User: The target is bacterial propionate 3-nitronate monooxygenase: MWLAQHGADAIIAQGLEAGGHRGHFLKPDLSGQLTTLDLVQAITKVVSTPVIAAGGIVDAQTVKQAMNAGASAVQVGTAYLLCDEATTSVVHRQALQAPDVQHTQITNVFSGRAARGIVNRAISELGPWNDTAPVFPHASDAMTALRKVNEANGLGDFSPLWCGQNAKGCLCVSAQSKTLELAQGLL

The starting minibinder is: MKPAEIPVDEDGDFQAFNVGSEDEPPVILFPPSKGLKFEVLEKSDDEYILKDSDGNKFTLKIV

In silico complex, binder last:
Amino acid sequence: MWLAQHGADAIIAQGLEAGGHRGHFLKPDLSGQLTTLDLVQAITKVVSTPVIAAGGIVDAQTVKQAMNAGASAVQVGTAYLLCDEATTSVVHRQALQAPDVQHTQITNVFSGRAARGIVNRAISELGPWNDTAPVFPHASDAMTALRKVNEANGLGDFSPLWCGQNAKGCLCVSAQSKTLELAQGLL
Amino acid sequence: MKPAEIPVDEDGDFQAFNVGSEDEPPVILFPPSKGLKFEVLEKSDDEYILKDSDGNKFTLKIV
């Protein structure tokens, strides 16, 4: 099985484009971060461990590009966010369908950890990076209070609107339909 | 989001499963694996630990 190898069985190559939390605490200094395809290629040149591409995978074409770059599998987050089965909040679904959805930044203001989301008041007024952000989970408590009041009024101003740099593949379909579309890129 | 169960083609050449976080779980698609199903046992900031239907454990490291 391609996932099984020597105790470290696969590597998730999380590119710059990926939405949501980064795999480790990263500063918003992006000078050392690679795009997904470049990262996959860089890792596969130096190790034989299977690589899972994460970030910017939104449709069959981007799946195929990742596989052609040397990935053995893909990880998809953003493209599922509008699926029927997703627990994505109302305000988050509205933001994903707004004209400004492409406007994302890496921020620490919601959890104290680096994550990419759609720019809102929390990111623009408190961030995108804030050295005084409370240590997780204390930052989460304060942001939860602001989020709760604003979401009750239909506003995502202080909500963690996680999203990759490309939301083009977000469709209001079943998760099964989305998965079958993405799987075309594996063939 | 719940784990996606997708139709495997007639030869069982790919699967998808949810390895997500408590907030927004990602789905992994890969071109493997005849009839095996995976569950996420543990998730941390930089790794997942999975178990397949045969009981084998797998470590995925995020970079």

How does it sit?

Advisor: Binder residues 59, 61 and 63 pair backbones with the target's Asp9 to Gln14 stretch. Binder residues 26 to 30 follow target Ala73 to Val76, and binder Asp45 forms a salt bridge with target Arg113. All structures and outcomes here come from computation, not measurement.

User: Classify binder leucine 29 to arginine plus aspartate 23 to asparagine. Leu29 contacts target Val74 and Leu182; Asp23 grazes target His21 and Trp162.

Advisor: Predicted affinity-reducing, with no reliable pose. Charge probably suits that nonpolar patch poorly, though neither edit is isolated.

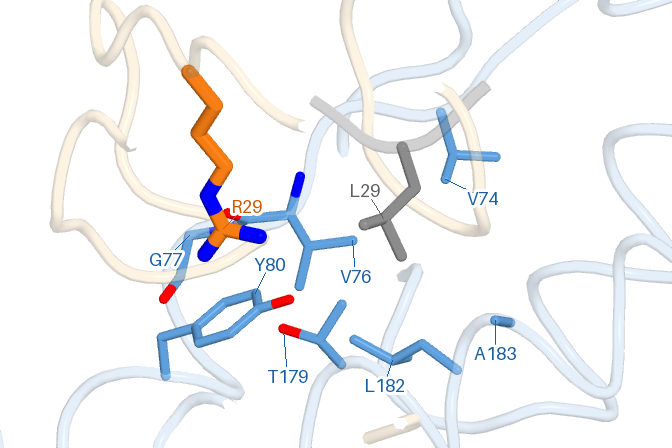
Leucine 29 to arginine, overlaid on the earlier pose near target Val74 and Leu182, with old side chain gray, new orange and target blue. Dashes in these pictures mark polar contacts in a single prediction; the discussion ignores those that don't recur across predictions.

User: What does leucine 29 to glycine do, alongside aspartate 52 to glutamate? Binder Asp52 has no lasting contact.

Advisor: It lowers predicted affinity, leaving placement uncertain. Glycine may sacrifice both packing and strand stability.

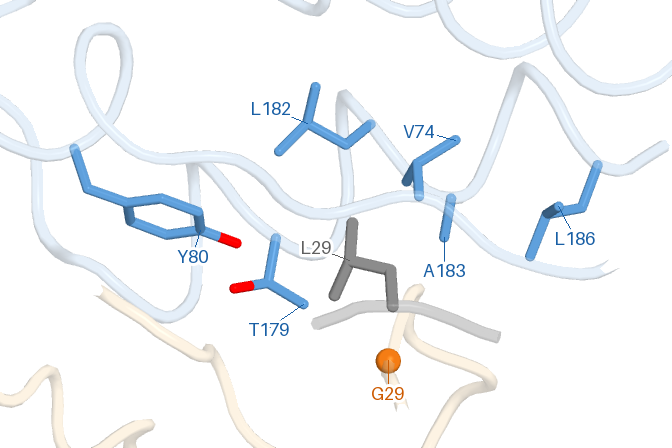
Leucine 29 to glycine, near target Val74 and Leu182.

User: Any benefit from lysine 57 to glycine? The lysine skims target Asp9.

Advisor: No predicted benefit or harm. Glycine skims it too, suggesting this side chain contributes little.

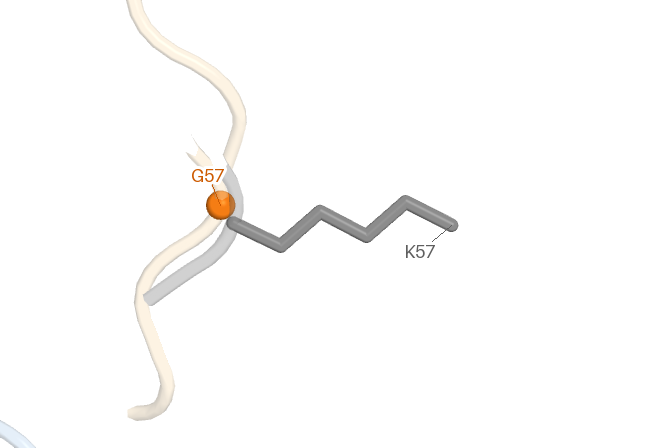
Lysine 57 to glycine, with no target residue close enough to draw.

User: Do leucine 60 to isoleucine and valine 63 to glycine improve complementarity? The leucine meets target Ala10, Ile12 and Ile52; the valine, target Ile11.

Advisor: No, predicted binding is about unchanged. Isoleucine keeps those contacts, while glycine loses its packing and a backbone bond to target Gln14. New contacts, including binder Glu24 with target Trp162, may compensate.

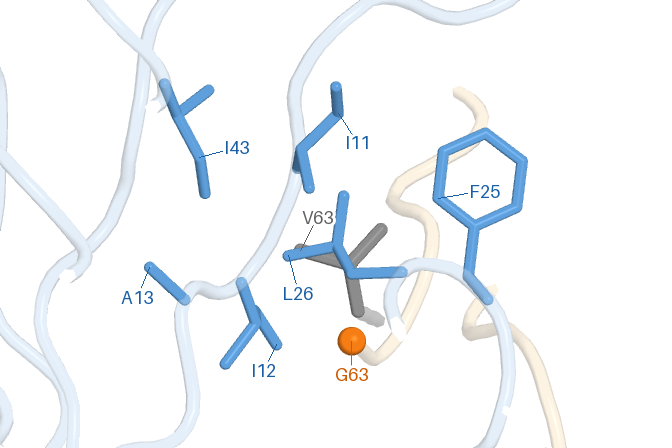
Valine 63 to glycine, near target Ile11 and Ile12.

User: Classify leucine 29 to glutamine, beside target Val74, plus the noncontacting aspartate 52 to histidine.

Advisor: Predicted affinity-reducing, without a dependable pose. A polar amide plausibly replaces leucine's packing poorly.

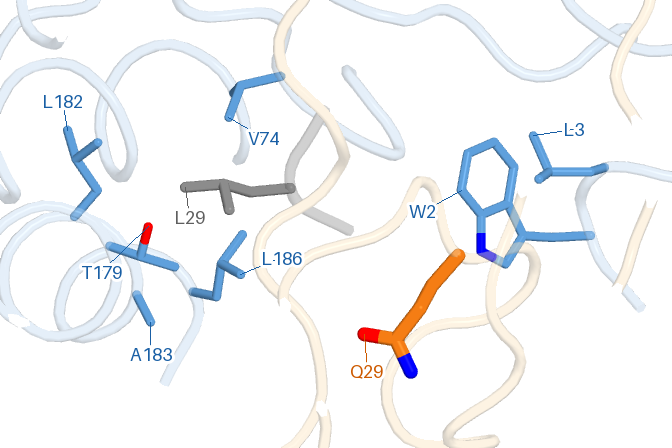
Leucine 29 to glutamine, overlaid on the earlier pose near target Val74 and Leu182.

User: What do leucine 29 to isoleucine and phenylalanine 30 to isoleucine do? The phenylalanine rests against target Ala73.

Advisor: Together they raise predicted affinity, replacing the start as the best design so far. Binder Ile29 keeps a backbone bond to target Val74 and packing against Leu182; binder Ile30 meets target Trp2. Beta-branched side chains may stabilize this strand.

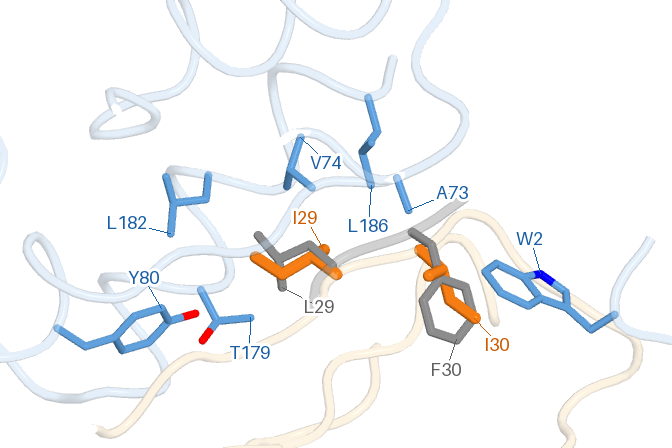
Leucine 29 and phenylalanine 30 to isoleucine, near target Trp2, Val74 and Leu182.

User: Any benefit from valine 19 to asparagine with isoleucine 62 to serine? The valine brushes target Gln75; the isoleucine contacts target Ile12, Gln14 and Gly23.

Advisor: None. The pair is a large predicted liability, with no settled pose. Serine may be too small and polar to replace that packing.

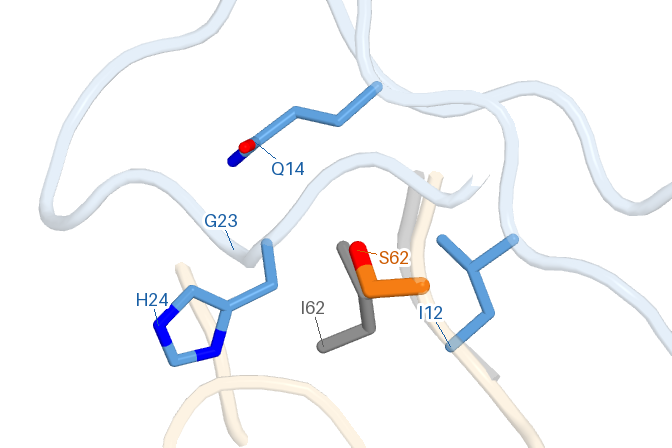
Isoleucine 62 to serine, near target Ile12, Gln14 and Gly23.

User: Do aspartate 13 to lysine and phenylalanine 14 to valine improve the fit? The aspartate lacks steady contacts; the phenylalanine meets target Thr179, Leu180 and Ala183.

Advisor: Yes, predicted binding improves, and both carry forward. Neither new residue touches the target consistently, so their contacts don't explain the gain.

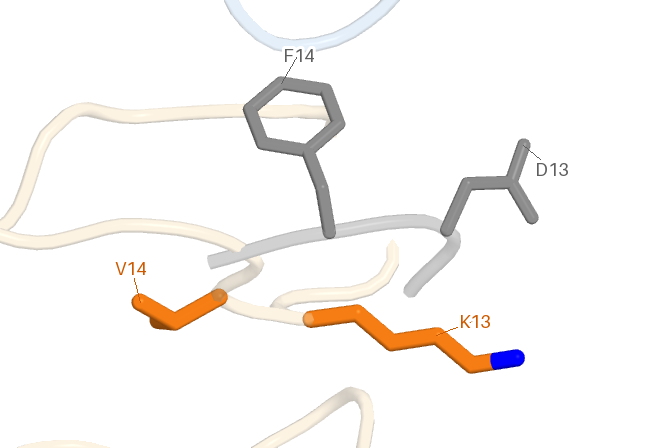
Aspartate 13 to lysine and phenylalanine 14 to valine, with the old binder overlaid on the new pose and no target residue nearby.

User: Classify aspartate 23 to leucine with isoleucine 29 to asparagine. The aspartate now grazes target Thr87, and the isoleucine lies against target Gln75.

Advisor: Predicted to be strongly affinity-reducing, with no reliable placement. Position 29 again seems to need hydrophobic bulk, though either edit could contribute.

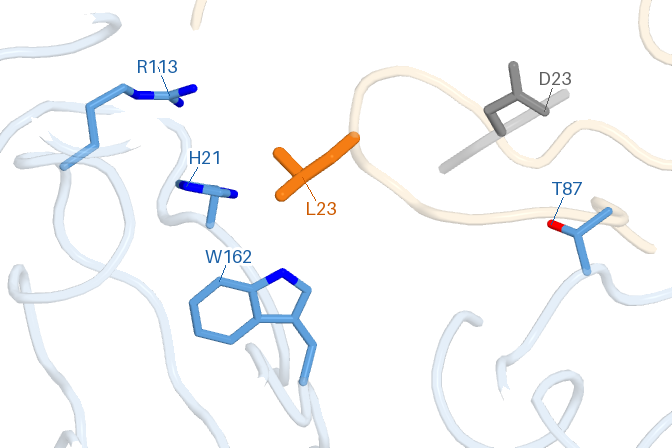
Aspartate 23 to leucine, overlaid on the earlier pose near target Thr87 and Trp162.

User: What does isoleucine 29 to leucine do alone, at that contact with target Gln75?

Advisor: It lowers predicted affinity. Leucine only brushes target Val74, and binder Pro26 loses target Tyr80. Shape apparently matters as well as hydrophobicity.

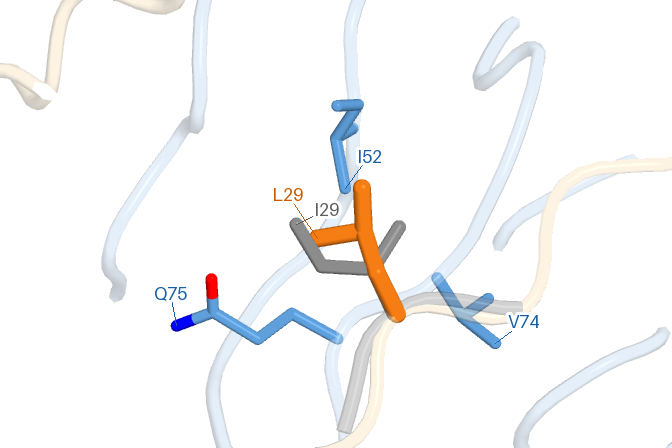
Isoleucine 29 to leucine, near target Val74 and Gln75.

User: Any benefit from aspartate 45 to glutamate with leucine 60 to alanine? The aspartate pairs with target Arg113; the leucine contacts target Ala10, Ile12 and Ile52.

Advisor: None; this candidate is a predicted liability. The salt bridge survives, but alanine no longer reaches target Ile52, a possible cause.

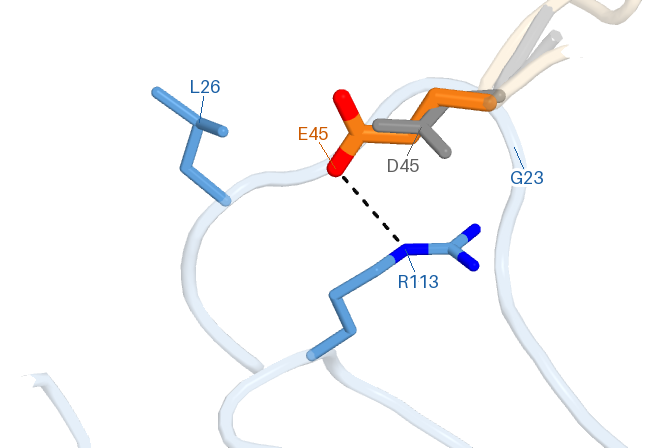
Aspartate 45 to glutamate, near target Arg113.

User: Do valine 8 to proline and valine 63 to isoleucine improve complementarity? Binder Val8 hydrogen-bonds to target Gln176; binder Val63 now touches target Leu3, Ile11 and Ile43.

Advisor: No, predicted binding holds steady, and neither is kept. Isoleucine loses target Leu3, but both positions retain their backbone bonds, which may matter more.

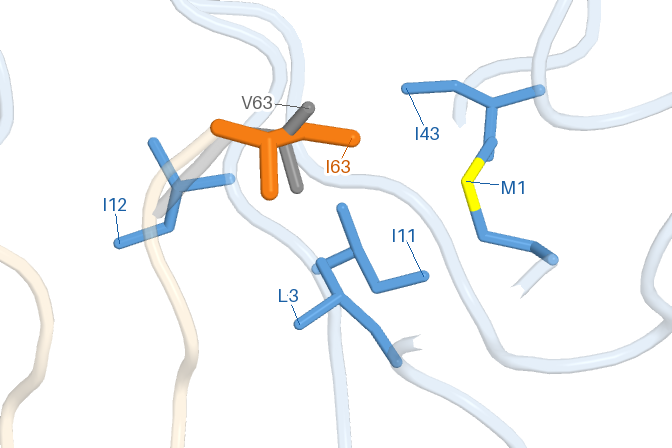
Valine 63 to isoleucine, near target Leu3, Ile11 and Ile43.

User: Classify valine 27 to tyrosine with isoleucine 28 to glutamate. The valine meets target Gln75; the isoleucine, target Val76 and Tyr80.

Advisor: Sharply affinity-reducing in the prediction. The binder shifts, tyrosine meets target Gly77, and glutamate keeps isoleucine's partners. Added bulk or partly buried charge could be responsible.

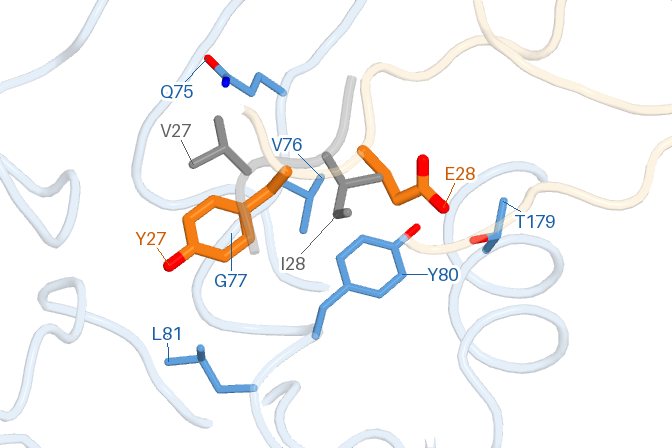
Valine 27 to tyrosine and isoleucine 28 to glutamate, near target Gln75, Gly77 and Tyr80.

User: What do alanine 16 to tryptophan and lysine 57 to histidine do? The originals lightly touch target Thr179 and Asp9, respectively.

Advisor: They lower predicted affinity. Histidine stays peripheral and tryptophan presses against target Thr179, but binder Pro26 and Ile30 lose packing as the pose moves. The large ring may displace them.

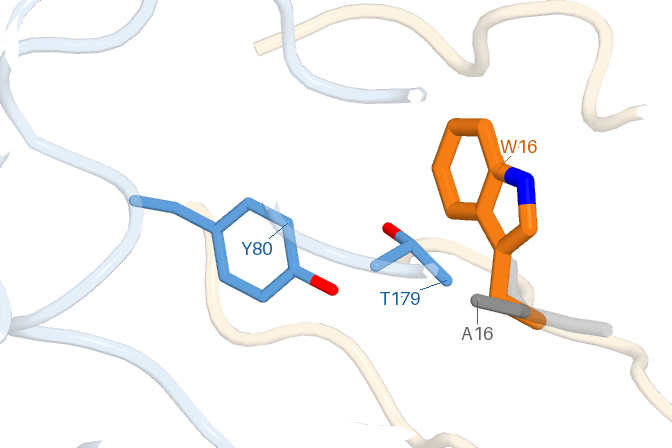
Alanine 16 to tryptophan, near target Tyr80 and Thr179.

User: Any benefit from proline 31 to methionine? The proline skims target Ala73 and Leu186.

Advisor: Yes, a predicted benefit, making this the best design so far. Methionine also just skims them, but binder Pro7, Val8 and Val14 gain contacts with target Gln176, Thr179 and Leu186, respectively. Removing proline's backbone constraint may let the binder settle against that helix.

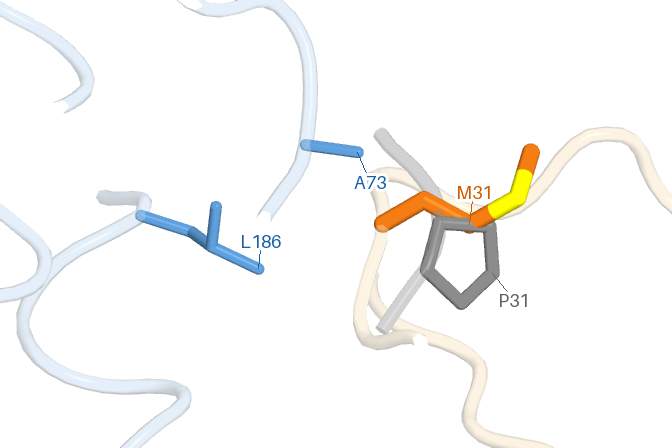
Proline 31 to methionine, near target Ala73 and Leu186.

User: Do isoleucine 30 to phenylalanine and tyrosine 48 to serine improve the fit? The isoleucine now sits among target Val74, Tyr80, Leu182 and Leu186; the tyrosine touches target Ile12.

Advisor: No, predicted binding worsens. Phenylalanine trades target Tyr80 for Val76 and Thr179, while serine loses contact. Either altered packing or the missing tyrosine could explain it.

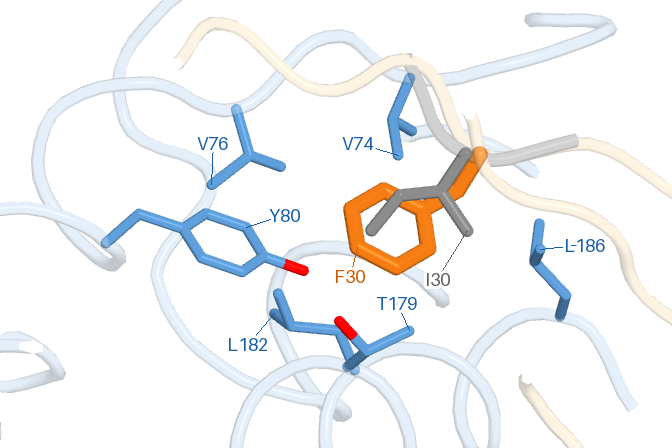
Isoleucine 30 to phenylalanine, near target Val74, Tyr80 and Leu182.

User: Classify lysine 13 to valine with lysine 61 to tryptophan. The first grazes target Leu187; the second touches target Ala8 and pairs with Ala10 and Ile12.

Advisor: Predicted affinity-reducing. Tryptophan adds target Leu3, but valine has no steady partner, and binder Pro7 and Val8 lose helix contacts. Those losses may outweigh the gain.

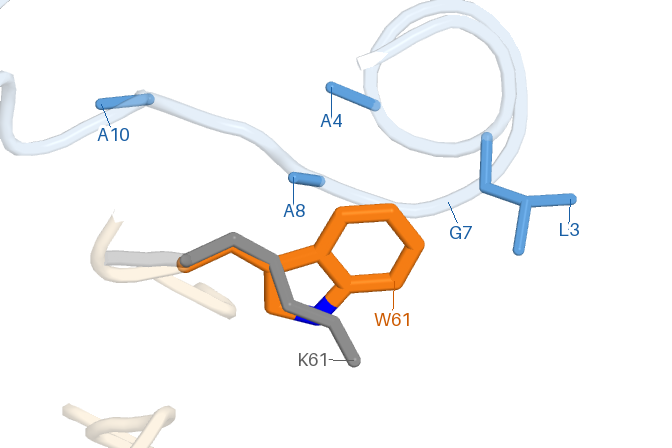
Lysine 61 to tryptophan, near target Leu3 and Ala8.

User: What does proline 26 to threonine do with valine 63 to isoleucine? The proline rests on target Tyr80 and Ala86; the valine on target Leu3, Ile11 and Ile43.

Advisor: Predicted affinity falls steeply. Isoleucine keeps its partners, while threonine moves to target Gln75. Losing proline's rigidity is the likelier cause, since the other edit appears in a neutral candidate.

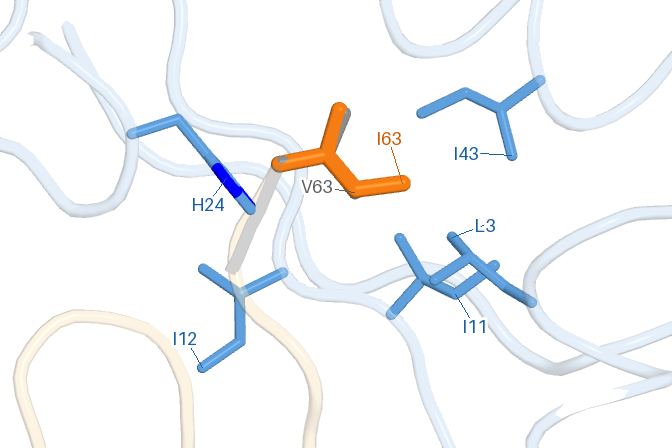
Valine 63 to isoleucine, near target Leu3, Ile11 and Ile43.

User: Which design ranks highest overall?

Advisor: The one carrying binder Lys13, Val14, Ile29, Ile30 and Met31, predicted to bind far better than the start, with a confidently modelled interface: MKPAEIPVDEDGKVQAFNVGSEDEPPVIIIMPSKGLKFEVLEKSDDEYILKDSDGNKFTLKIV

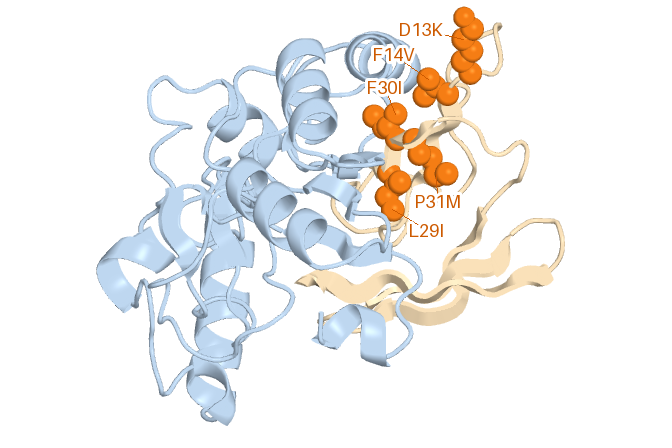
The final complex, target pale blue and binder pale orange, with side chains differing from the start as orange spheres.

User: What does this target want from a binder?

Advisor: The predictions favor two backbone-paired binder strands: residues 59 to 63 along target Asp9 to Gln14, and 28 to 30 along target Val74 to Val76. They favor binder isoleucines at 28 to 30, preceded by rigid Pro26 and compact Val27, with methionine over proline at 31. Hydrophobic bulk at binder 48, 60 and 62 covers target Ile12, and an acid at binder 45 meets target Arg113. Binder 57 and 63 appear more tolerant.

They disfavor candidates with polar replacements at binder 26, 28, 29, 48 or 62, glycine or leucine at 29, alanine at 60, or large aromatics at 16, 27, 30 or 61. Most of that evidence comes from paired edits, so individual preferences remain inferences.